# Antibody design against an SH3b domain-containing protein

The target was an SH3b domain-containing protein from Streptomyces.

Target sequence: MRPALRNAVMTTTATAVLLGGLAAVATPASAVGSSACTRNDRNHSVWGPNLEWPNIRTGPGVAYKSKGHLDSAGEFWVECSAVNKHGNRWYYGKSLSSGSYGTKGWVAASWF

Starting antibody Fv, numbered sequentially along each chain: VH: QVQLVQSGAEVKKPGSSVKVSCKASGGTSTKYELHWVRQAPGQGLEWMGEILTFDGDTDYNQRFKGRVTITADESTSTAYMELSSLRSEDTAVYYCARKESPFSSDVMTIWGQGTLVTVSS VL: DIVMTQTPLSLSVTPGQPASISCRSSQSLLDDKGDNYLHWYLQKPGQSPQLLIYEASNRASGVPDRFSGSGSGTDFTLKISRVEAEDVGVYYCMQSDARPFTFGQGTKLEIK

Structure prediction before any mutation:
Amino acid sequence: MRPALRNAVMTTTATAVLLGGLAAVATPASAVGSSACTRNDRNHSVWGPNLEWPNIRTGPGVAYKSKGHLDSAGEFWVECSAVNKHGNRWYYGKSLSSGSYGTKGWVAASWF
Amino acid sequence: QVQLVQSGAEVKKPGSSVKVSCKASGGTSTKYELHWVRQAPGQGLEWMGEILTFDGDTDYNQRFKGRVTITADESTSTAYMELSSLRSEDTAVYYCARKESPFSSDVMTIWGQGTLVTVSS
Amino acid sequence: DIVMTQTPLSLSVTPGQPASISCRSSQSLLDDKGDNYLHWYLQKPGQSPQLLIYEASNRASGVPDRFSGSGSGTDFTLKISRVEAEDVGVYYCMQSDARPFTFGQGTKLEIK
Repeated sequence: MRPALRNAVMTTTATAVLLGGLAAVATPASAVGSSACTRNDRNHSVWGPNLEWPNIRTGPGVAYKSKGHLDSAGEFWVECSAVNKHGNRWYYGKSLSSGSYGTKGWVAASWF
Repeated sequence: QVQLVQSGAEVKKPGSSVKVSCKASGGTSTKYELHWVRQAPGQGLEWMGEILTFDGDTDYNQRFKGRVTITADESTSTAYMELSSLRSEDTAVYYCARKESPFSSDVMTIWGQGTLVTVSS
Repeated sequence: DIVMTQTPLSLSVTPGQPASISCRSSQSLLDDKGDNYLHWYLQKPGQSPQLLIYEASNRASGVPDRFSGSGSGTDFTLKISRVEAEDVGVYYCMQSDARPFTFGQGTKLEIK
């Protein structure tokens, strides 16, 4: 067997590049659970800003559907986090805000 | 109360670019989600994309095929929308908009006054 | 992309009479919590759009109770129980269930 079969696998790399080049093609963002976390953030609370209602999203980015929001100055219980494709950190956890109490999801770490 | 004030009307030639600004004032926070929506003359509304103003996380409508770039400068409370490779069908009023109230996560309750961009030869 | 279809596209109403606008989506806007990601905006002549109804049936702050929204899944209705002169403009439905967000074509309401 020649290494040519392994070069054909590198043609698969070109397919992956085409898929990567199609990253601008809209596919609906699927919900992402805590298994996408890359850092355990030791469970703790953070509080959002006054007069803002940070989205709680189904994944780590604004492209993911919002499933609710924190209240103004709302409390979010952080469990873990990940860095998204834009290089931005998002916390996974649950809302302790009264309007969305118990809602689990992702909130941009930069809110805090 | 928060207000969004946009840059003035522009006249552009086909193939050029335009950059529209949107400055927030009257609020206490520089951290919010901002949308851009356009409206061609006599036509409906078209969502272009959004940005999280303080970390630059974005999402774009693929109809623009990478011609739109949304940015924000948190230090000046100003967001920008740049549309490149302009065509005559890009003639529209361009709005920035955001949520102020906890009605729905992706609704727009505060709108800028709109910026007319005219693309003509 | 989710296609939003409004009917009628134009409406001429005698003051004091009711009006009804239909919005149909090409796919369900209902989530697993029972929320519909369908919203109604009014654009009065020469003005920016303003939110009227969010999540199918909730009136935005300051919106008169003569405006009501109903429907679920793919079929939604905006009703005005008694049209007033200040209600003239173009009404748009918008979905926020999937990216890109999309609007209906608009329904122009006029007084006759």

All structures and effects on binding were computed from models of the complex, and none was measured.

## Design 1: light-chain p.Lys33Glu

Light-chain p.Lys33Glu, in CDR-L1, was predicted to weaken binding. The lysine had hydrogen-bonded to the backbone of target Lys67. Glutamate cannot donate such a bond, but the new complex was too uncertain to establish that as the cause.

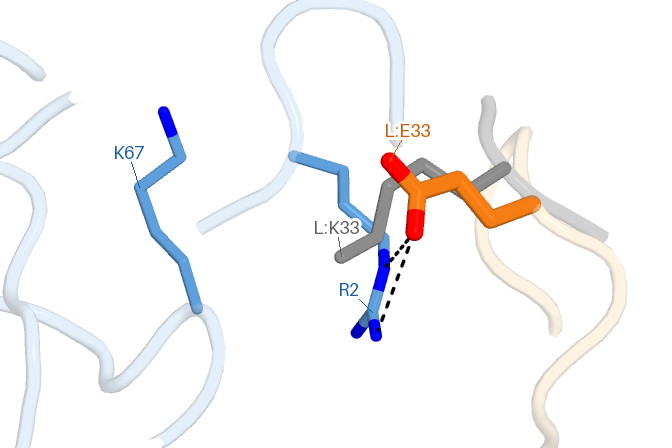
Light-chain p.Lys33Glu with target Arg2 and Lys67; close-ups show the old side chain in gray, the new in orange and target residues in blue. These views use one predicted model apiece and draw its polar contacts as dashes; the description keeps to bonds found in a majority of the models.

## Design 2: heavy-chain p.Arg98Asn

Heavy-chain p.Arg98Asn came out far behind the starting design in the prediction. This CDR-H3 arginine had formed a salt bridge with target Glu52. No reliable pose emerged, but a short, neutral asparagine presumably could not replace that pairing.

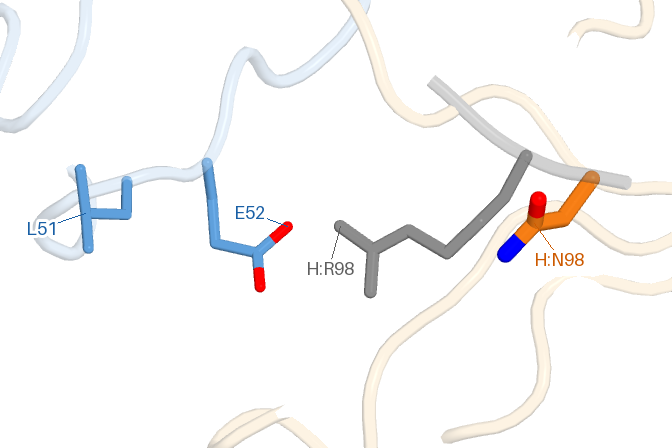
Heavy-chain p.Arg98Asn with target Leu51 and Glu52.

## Design 3: heavy-chain p.Pro102Tyr

Also in CDR-H3, heavy-chain p.Pro102Tyr was computed to be unfavorable. Proline had rested against target Trp53 while its backbone hydrogen-bonded to target His69. The variant could not be placed with confidence; losing proline's compact, constrained ring may have disturbed the loop's fit.

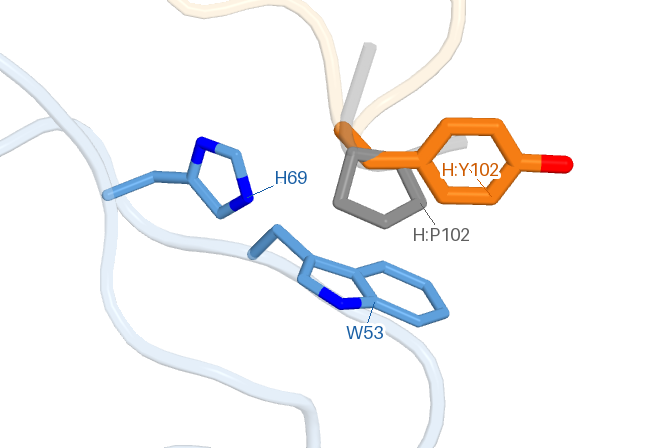
Heavy-chain p.Pro102Tyr with target Trp53 and His69.

## Design 4: heavy-chain p.Asp57Glu

Heavy-chain p.Asp57Glu, in CDR-H2, was predicted to boost binding and was carried forward. Glutamate kept the aspartate's hydrogen bonds to target Asn84 and the Val62 backbone, along with its packing against Val62 and His86. It added hydrogen bonds to target Asn88 and Trp90 and packed against that tryptophan. The extra methylene probably brought the same charge within reach of more donors.

Nearby, heavy-chain Leu52 exchanged target Trp111 for Trp90, and heavy-chain Phe54 met target Ala108. Heavy-chain Glu50 lost its salt bridge to target Arg57, and heavy-chain Asp55 its backbone hydrogen bond to target Asn88.

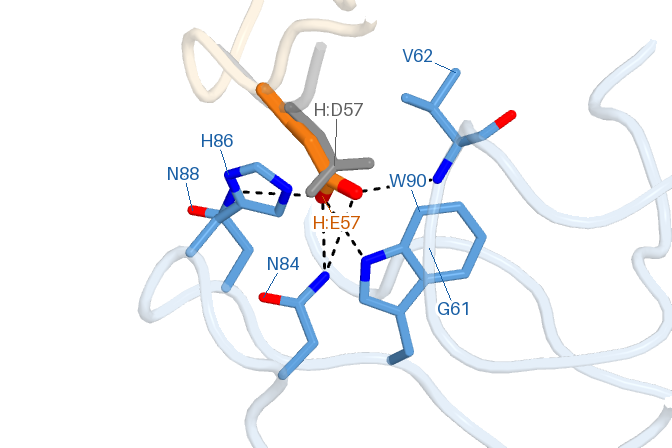
Heavy-chain p.Asp57Glu with target Val62, Asn84, His86, Asn88 and Trp90.

## Design 5: heavy-chain p.Pro102Gly

By the score, heavy-chain p.Pro102Gly was far inferior to the best design so far. Glycine only grazed target Trp53 and His69, both of which proline had engaged. Heavy-chain Ser101 picked up contact with Trp53, while heavy-chain Phe54 left target Ala108. Removing the ring likely cost both packing surface and loop rigidity.

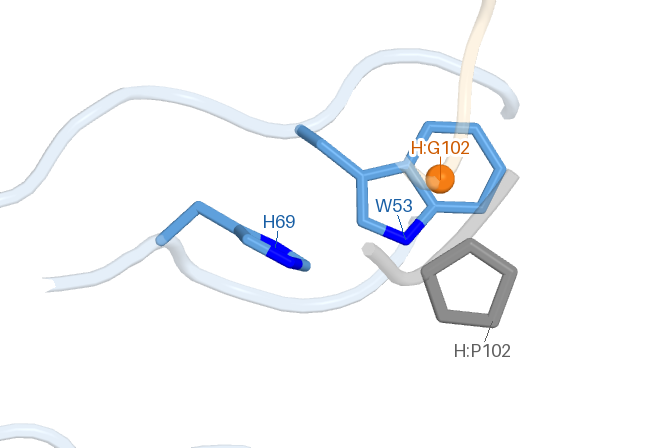
Heavy-chain p.Pro102Gly with target Trp53 and His69.

## Design 6: heavy-chain p.Ser104Leu

Heavy-chain p.Ser104Leu was predicted to diminish binding sharply. This CDR-H3 serine had made a backbone hydrogen bond to target Ser66, and the variant gave no trustworthy pose. Leucine has the same backbone groups, so its bulk or hydrophobicity may have been the difficulty.

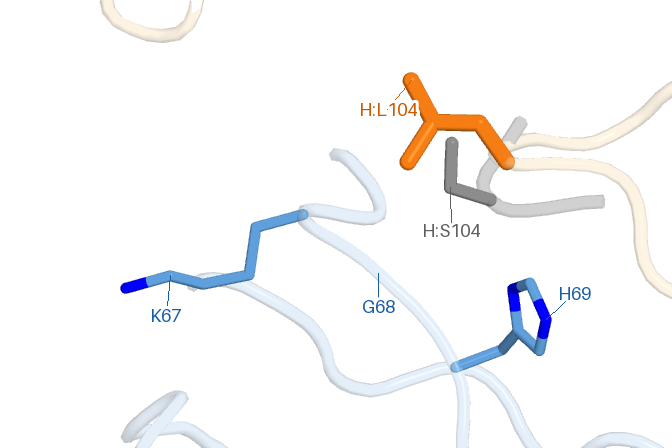
Heavy-chain p.Ser104Leu with target Lys67, Gly68 and His69.

## Design 7: heavy-chain p.Lys99Thr

With heavy-chain p.Lys99Thr, the design came out behind in the prediction. The CDR-H3 lysine had hydrogen-bonded to target Asn55 and the Trp53 backbone, whereas threonine, probably too short, held no consistent contact. Heavy-chain Asp55 gained a hydrogen bond to target Ser110, and heavy-chain Phe54 lost target Ala108.

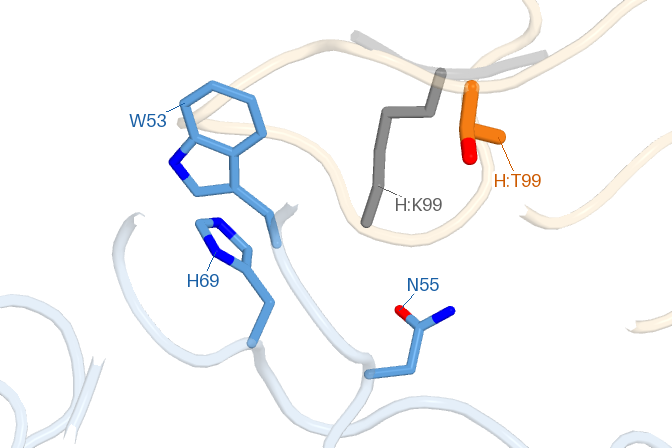
Heavy-chain p.Lys99Thr with target Trp53, Asn55 and His69.

## Design 8: light-chain p.Tyr37His

Light-chain p.Tyr37His left predicted binding about the same and was not kept. The CDR-L1 tyrosine had lain against target Lys65 and hydrogen-bonded to the Ser66 backbone; histidine merely brushed Ser66. Heavy-chain Lys99 also lost its bond to target Asn55, but the salt bridge from heavy-chain Glu50 to target Arg57 returned, perhaps offsetting these losses.

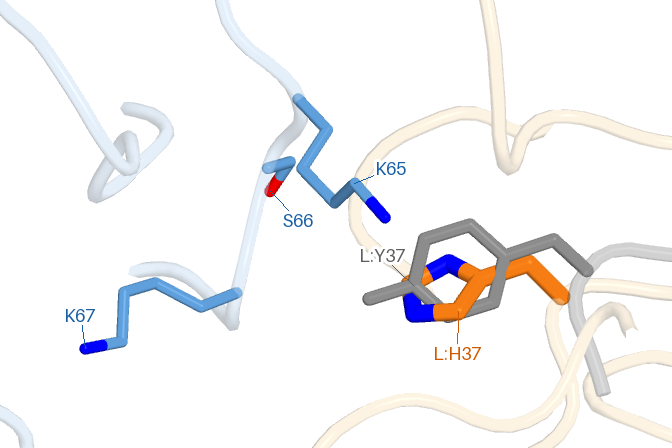
Light-chain p.Tyr37His with target Lys65, Ser66 and Lys67.

## Design 9: heavy-chain p.Phe103Trp

The CDR-H3 change heavy-chain p.Phe103Trp was inferior by the score. Either ring made only glancing contact with target His69. Light-chain Lys33 lost its hydrogen bond to the target Lys67 backbone, but the contacts offered no clear explanation.

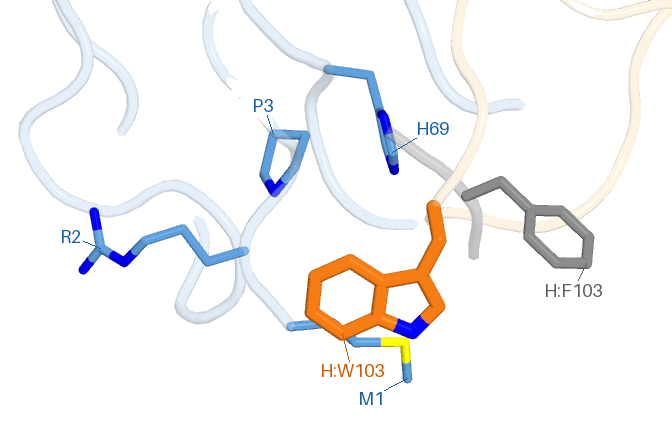
Heavy-chain p.Phe103Trp with target Met1, Arg2, Pro3 and His69.

## Design 10: heavy-chain p.Glu33Lys

Heavy-chain p.Glu33Lys was computed to be strongly unfavorable. The CDR-H1 glutamate had hydrogen-bonded to target Asn55 and formed a salt bridge with target Arg57. The variant's placement was uncertain, but reversing the charge plausibly turned attraction to that arginine into repulsion.

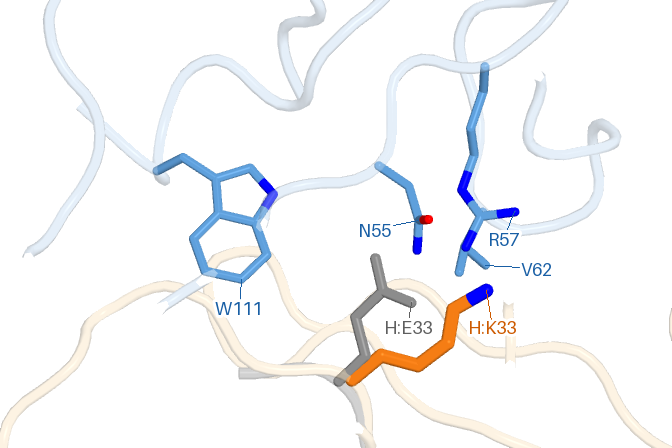
Heavy-chain p.Glu33Lys, laid onto the earlier design's pose, with target Asn55, Arg57, Val62 and Trp111.

## Design 11: heavy-chain p.Thr28Gln

Heavy-chain p.Thr28Gln came out roughly level in the prediction and was not retained. Both side chains packed against target Leu51 from CDR-H1, and glutamine's extra length found no new partner.

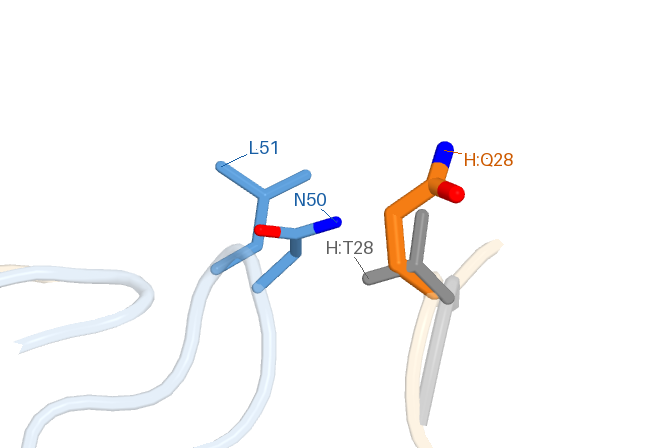
Heavy-chain p.Thr28Gln with target Asn50 and Leu51.

## Design 12: heavy-chain p.Glu50His

In CDR-H2, heavy-chain p.Glu50His was predicted to weaken binding greatly. Glutamate had touched target Val62 and, in some earlier models, paired with target Arg57. Histidine yielded no dependable complex; losing a negative charge near that arginine, or adding a ring there, may have been responsible.

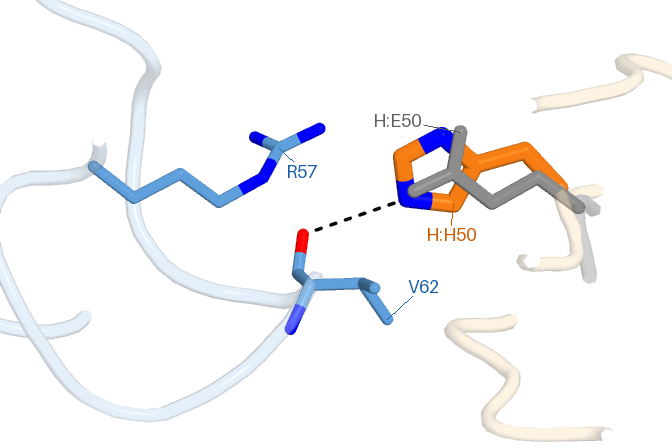
Heavy-chain p.Glu50His with target Arg57 and Val62.

## Design 13: heavy-chain p.Asp55Ile

Heavy-chain p.Asp55Ile came out far ahead in the prediction and was carried forward alongside heavy-chain p.Asp57Glu. The CDR-H2 aspartate had packed against target Asn88 without a hydrogen bond or salt bridge; isoleucine packed against both Asn88 and Ser110. A nonpolar side chain may have covered this patch without the cost of desolvating an unpaired charge.

The pose also shifted, so the gain need not have been purely local. Heavy-chain Ser29 went from packing to hydrogen bonding with target Glu52, and heavy-chain Ser101 met target Trp53. Heavy-chain Lys31 lost its bond to the target Ser110 backbone, and heavy-chain Glu50 left target Val62.

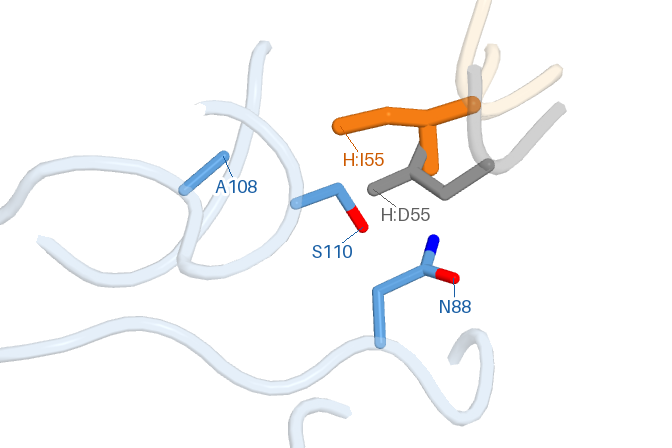
Heavy-chain p.Asp55Ile with target Asn88, Ala108 and Ser110.

## Design 14: heavy-chain p.Pro102Gly

Repeated on this new background, heavy-chain p.Pro102Gly was predicted to diminish binding. Proline's packing against target Trp53 and His69 gave way to a backbone hydrogen bond to His69, and heavy-chain Ile55 lost target Ser110. The bond apparently could not make up for the missing ring.

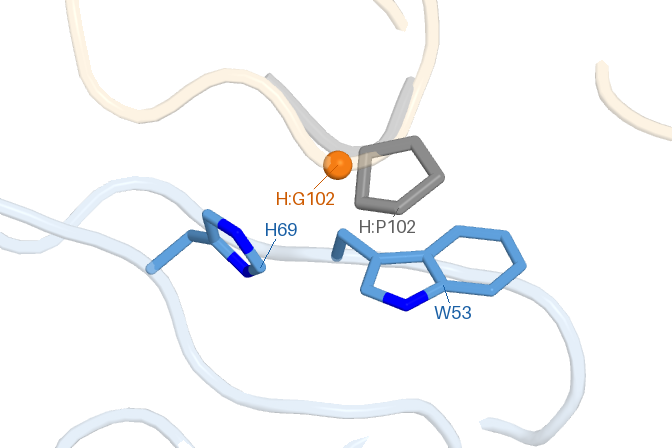
Heavy-chain p.Pro102Gly with target Trp53 and His69.

## Design 15: heavy-chain p.Thr58Ile

Heavy-chain p.Thr58Ile was far inferior by the score. The CDR-H2 threonine had only skimmed target Val62 and His86, and isoleucine made no lasting contact. Heavy-chain Ile55 lost target Ser110, yet heavy-chain Ser29, Glu50 and Phe103 gained, respectively, packing with target Glu52, a salt bridge to Arg57 and a backbone hydrogen bond to His69. These contacts did not explain so large a drop.

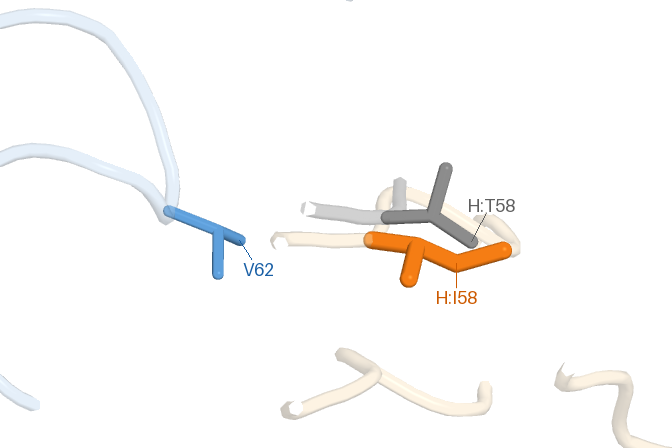
Heavy-chain p.Thr58Ile with target Val62.

## Design 16: light-chain p.Lys33Asp

Light-chain p.Lys33Asp was computed to be about neutral and was not kept. Aspartate scarcely reached target Lys67, and the lysine's hydrogen bond to that backbone disappeared. The bond thus seemed dispensable here, so neither its loss nor negative charge alone readily explained the glutamate result on the starting background.

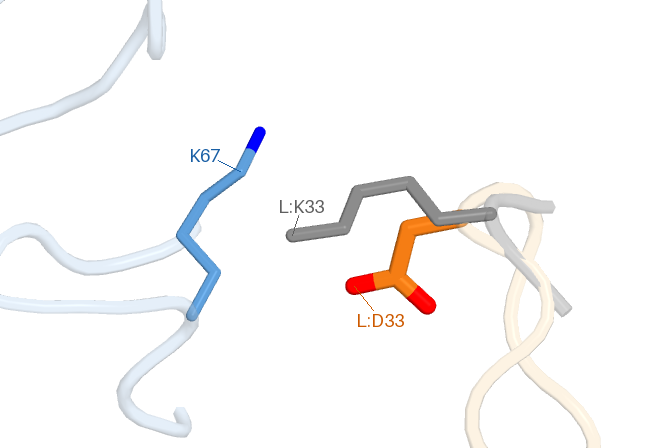
Light-chain p.Lys33Asp with target Lys67, the old binder laid onto the new pose.

## Design 17: light-chain p.Leu30Val

Light-chain p.Leu30Val scored about even with the best design so far and was not adopted. Neither residue at this CDR-L1 position contacted the target consistently. Light-chain Lys33 lost its bond to target Lys67, again without evident cost.

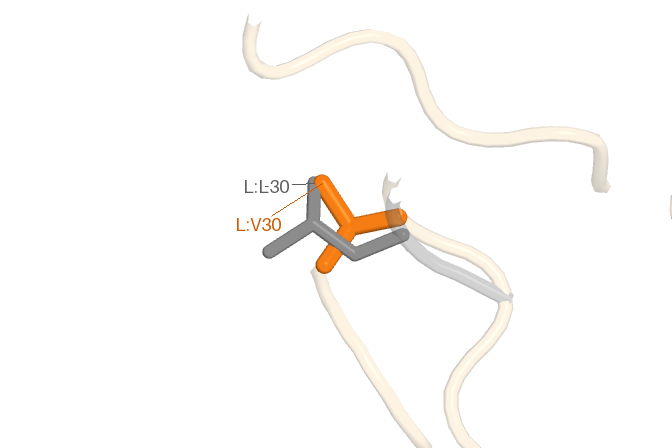
Light-chain p.Leu30Val, the old binder laid onto the new pose, with no target residue near enough to draw.

## The final design

The best overall was design 13, carrying heavy-chain p.Asp55Ile + p.Asp57Glu. It came out far ahead of the start in the prediction, with moderate confidence in its modelled interface.

Final sequence: VH: QVQLVQSGAEVKKPGSSVKVSCKASGGTSTKYELHWVRQAPGQGLEWMGEILTFIGETDYNQRFKGRVTITADESTSTAYMELSSLRSEDTAVYYCARKESPFSSDVMTIWGQGTLVTVSS VL: DIVMTQTPLSLSVTPGQPASISCRSSQSLLDDKGDNYLHWYLQKPGQSPQLLIYEASNRASGVPDRFSGSGSGTDFTLKISRVEAEDVGVYYCMQSDARPFTFGQGTKLEIK

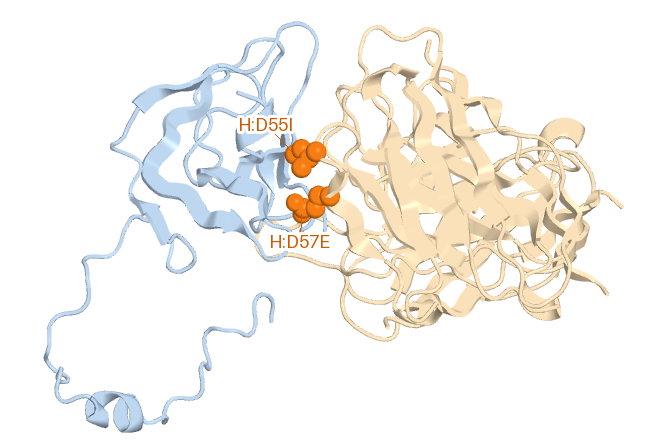
The final complex, with the target pale blue, the binder pale orange and the side chains from heavy-chain p.Asp55Ile + p.Asp57Glu as orange spheres.

## What this target wants from a binder

The predictions favored an interface carried mainly by the heavy chain. Both gains lay in CDR-H2: an acid at position 57 long enough to reach target Asn88 and Trp90, and a nonpolar side chain at 55 against target Asn88 and Ser110.

They also favored keeping complementary charges, with heavy-chain Glu33 and Glu50 near target Arg57, and heavy-chain Arg98, which paired with target Glu52 in the starting model. Heavy-chain CDR-H3 did best with a long donor, Lys99, for target Asn55, a compact Pro102 against target Trp53 and His69, and a small Ser104 beside target Ser66.

The changes to avoid were removing or reversing those charges, shortening heavy-chain Lys99, replacing Pro102, and enlarging heavy-chain Thr58, Phe103 or Ser104, even where direct contact was slight. Heavy-chain Thr28 and light-chain Leu30 and Tyr37 each tolerated the one substitution tried without predicted gain, while light-chain Lys33 gave mixed results.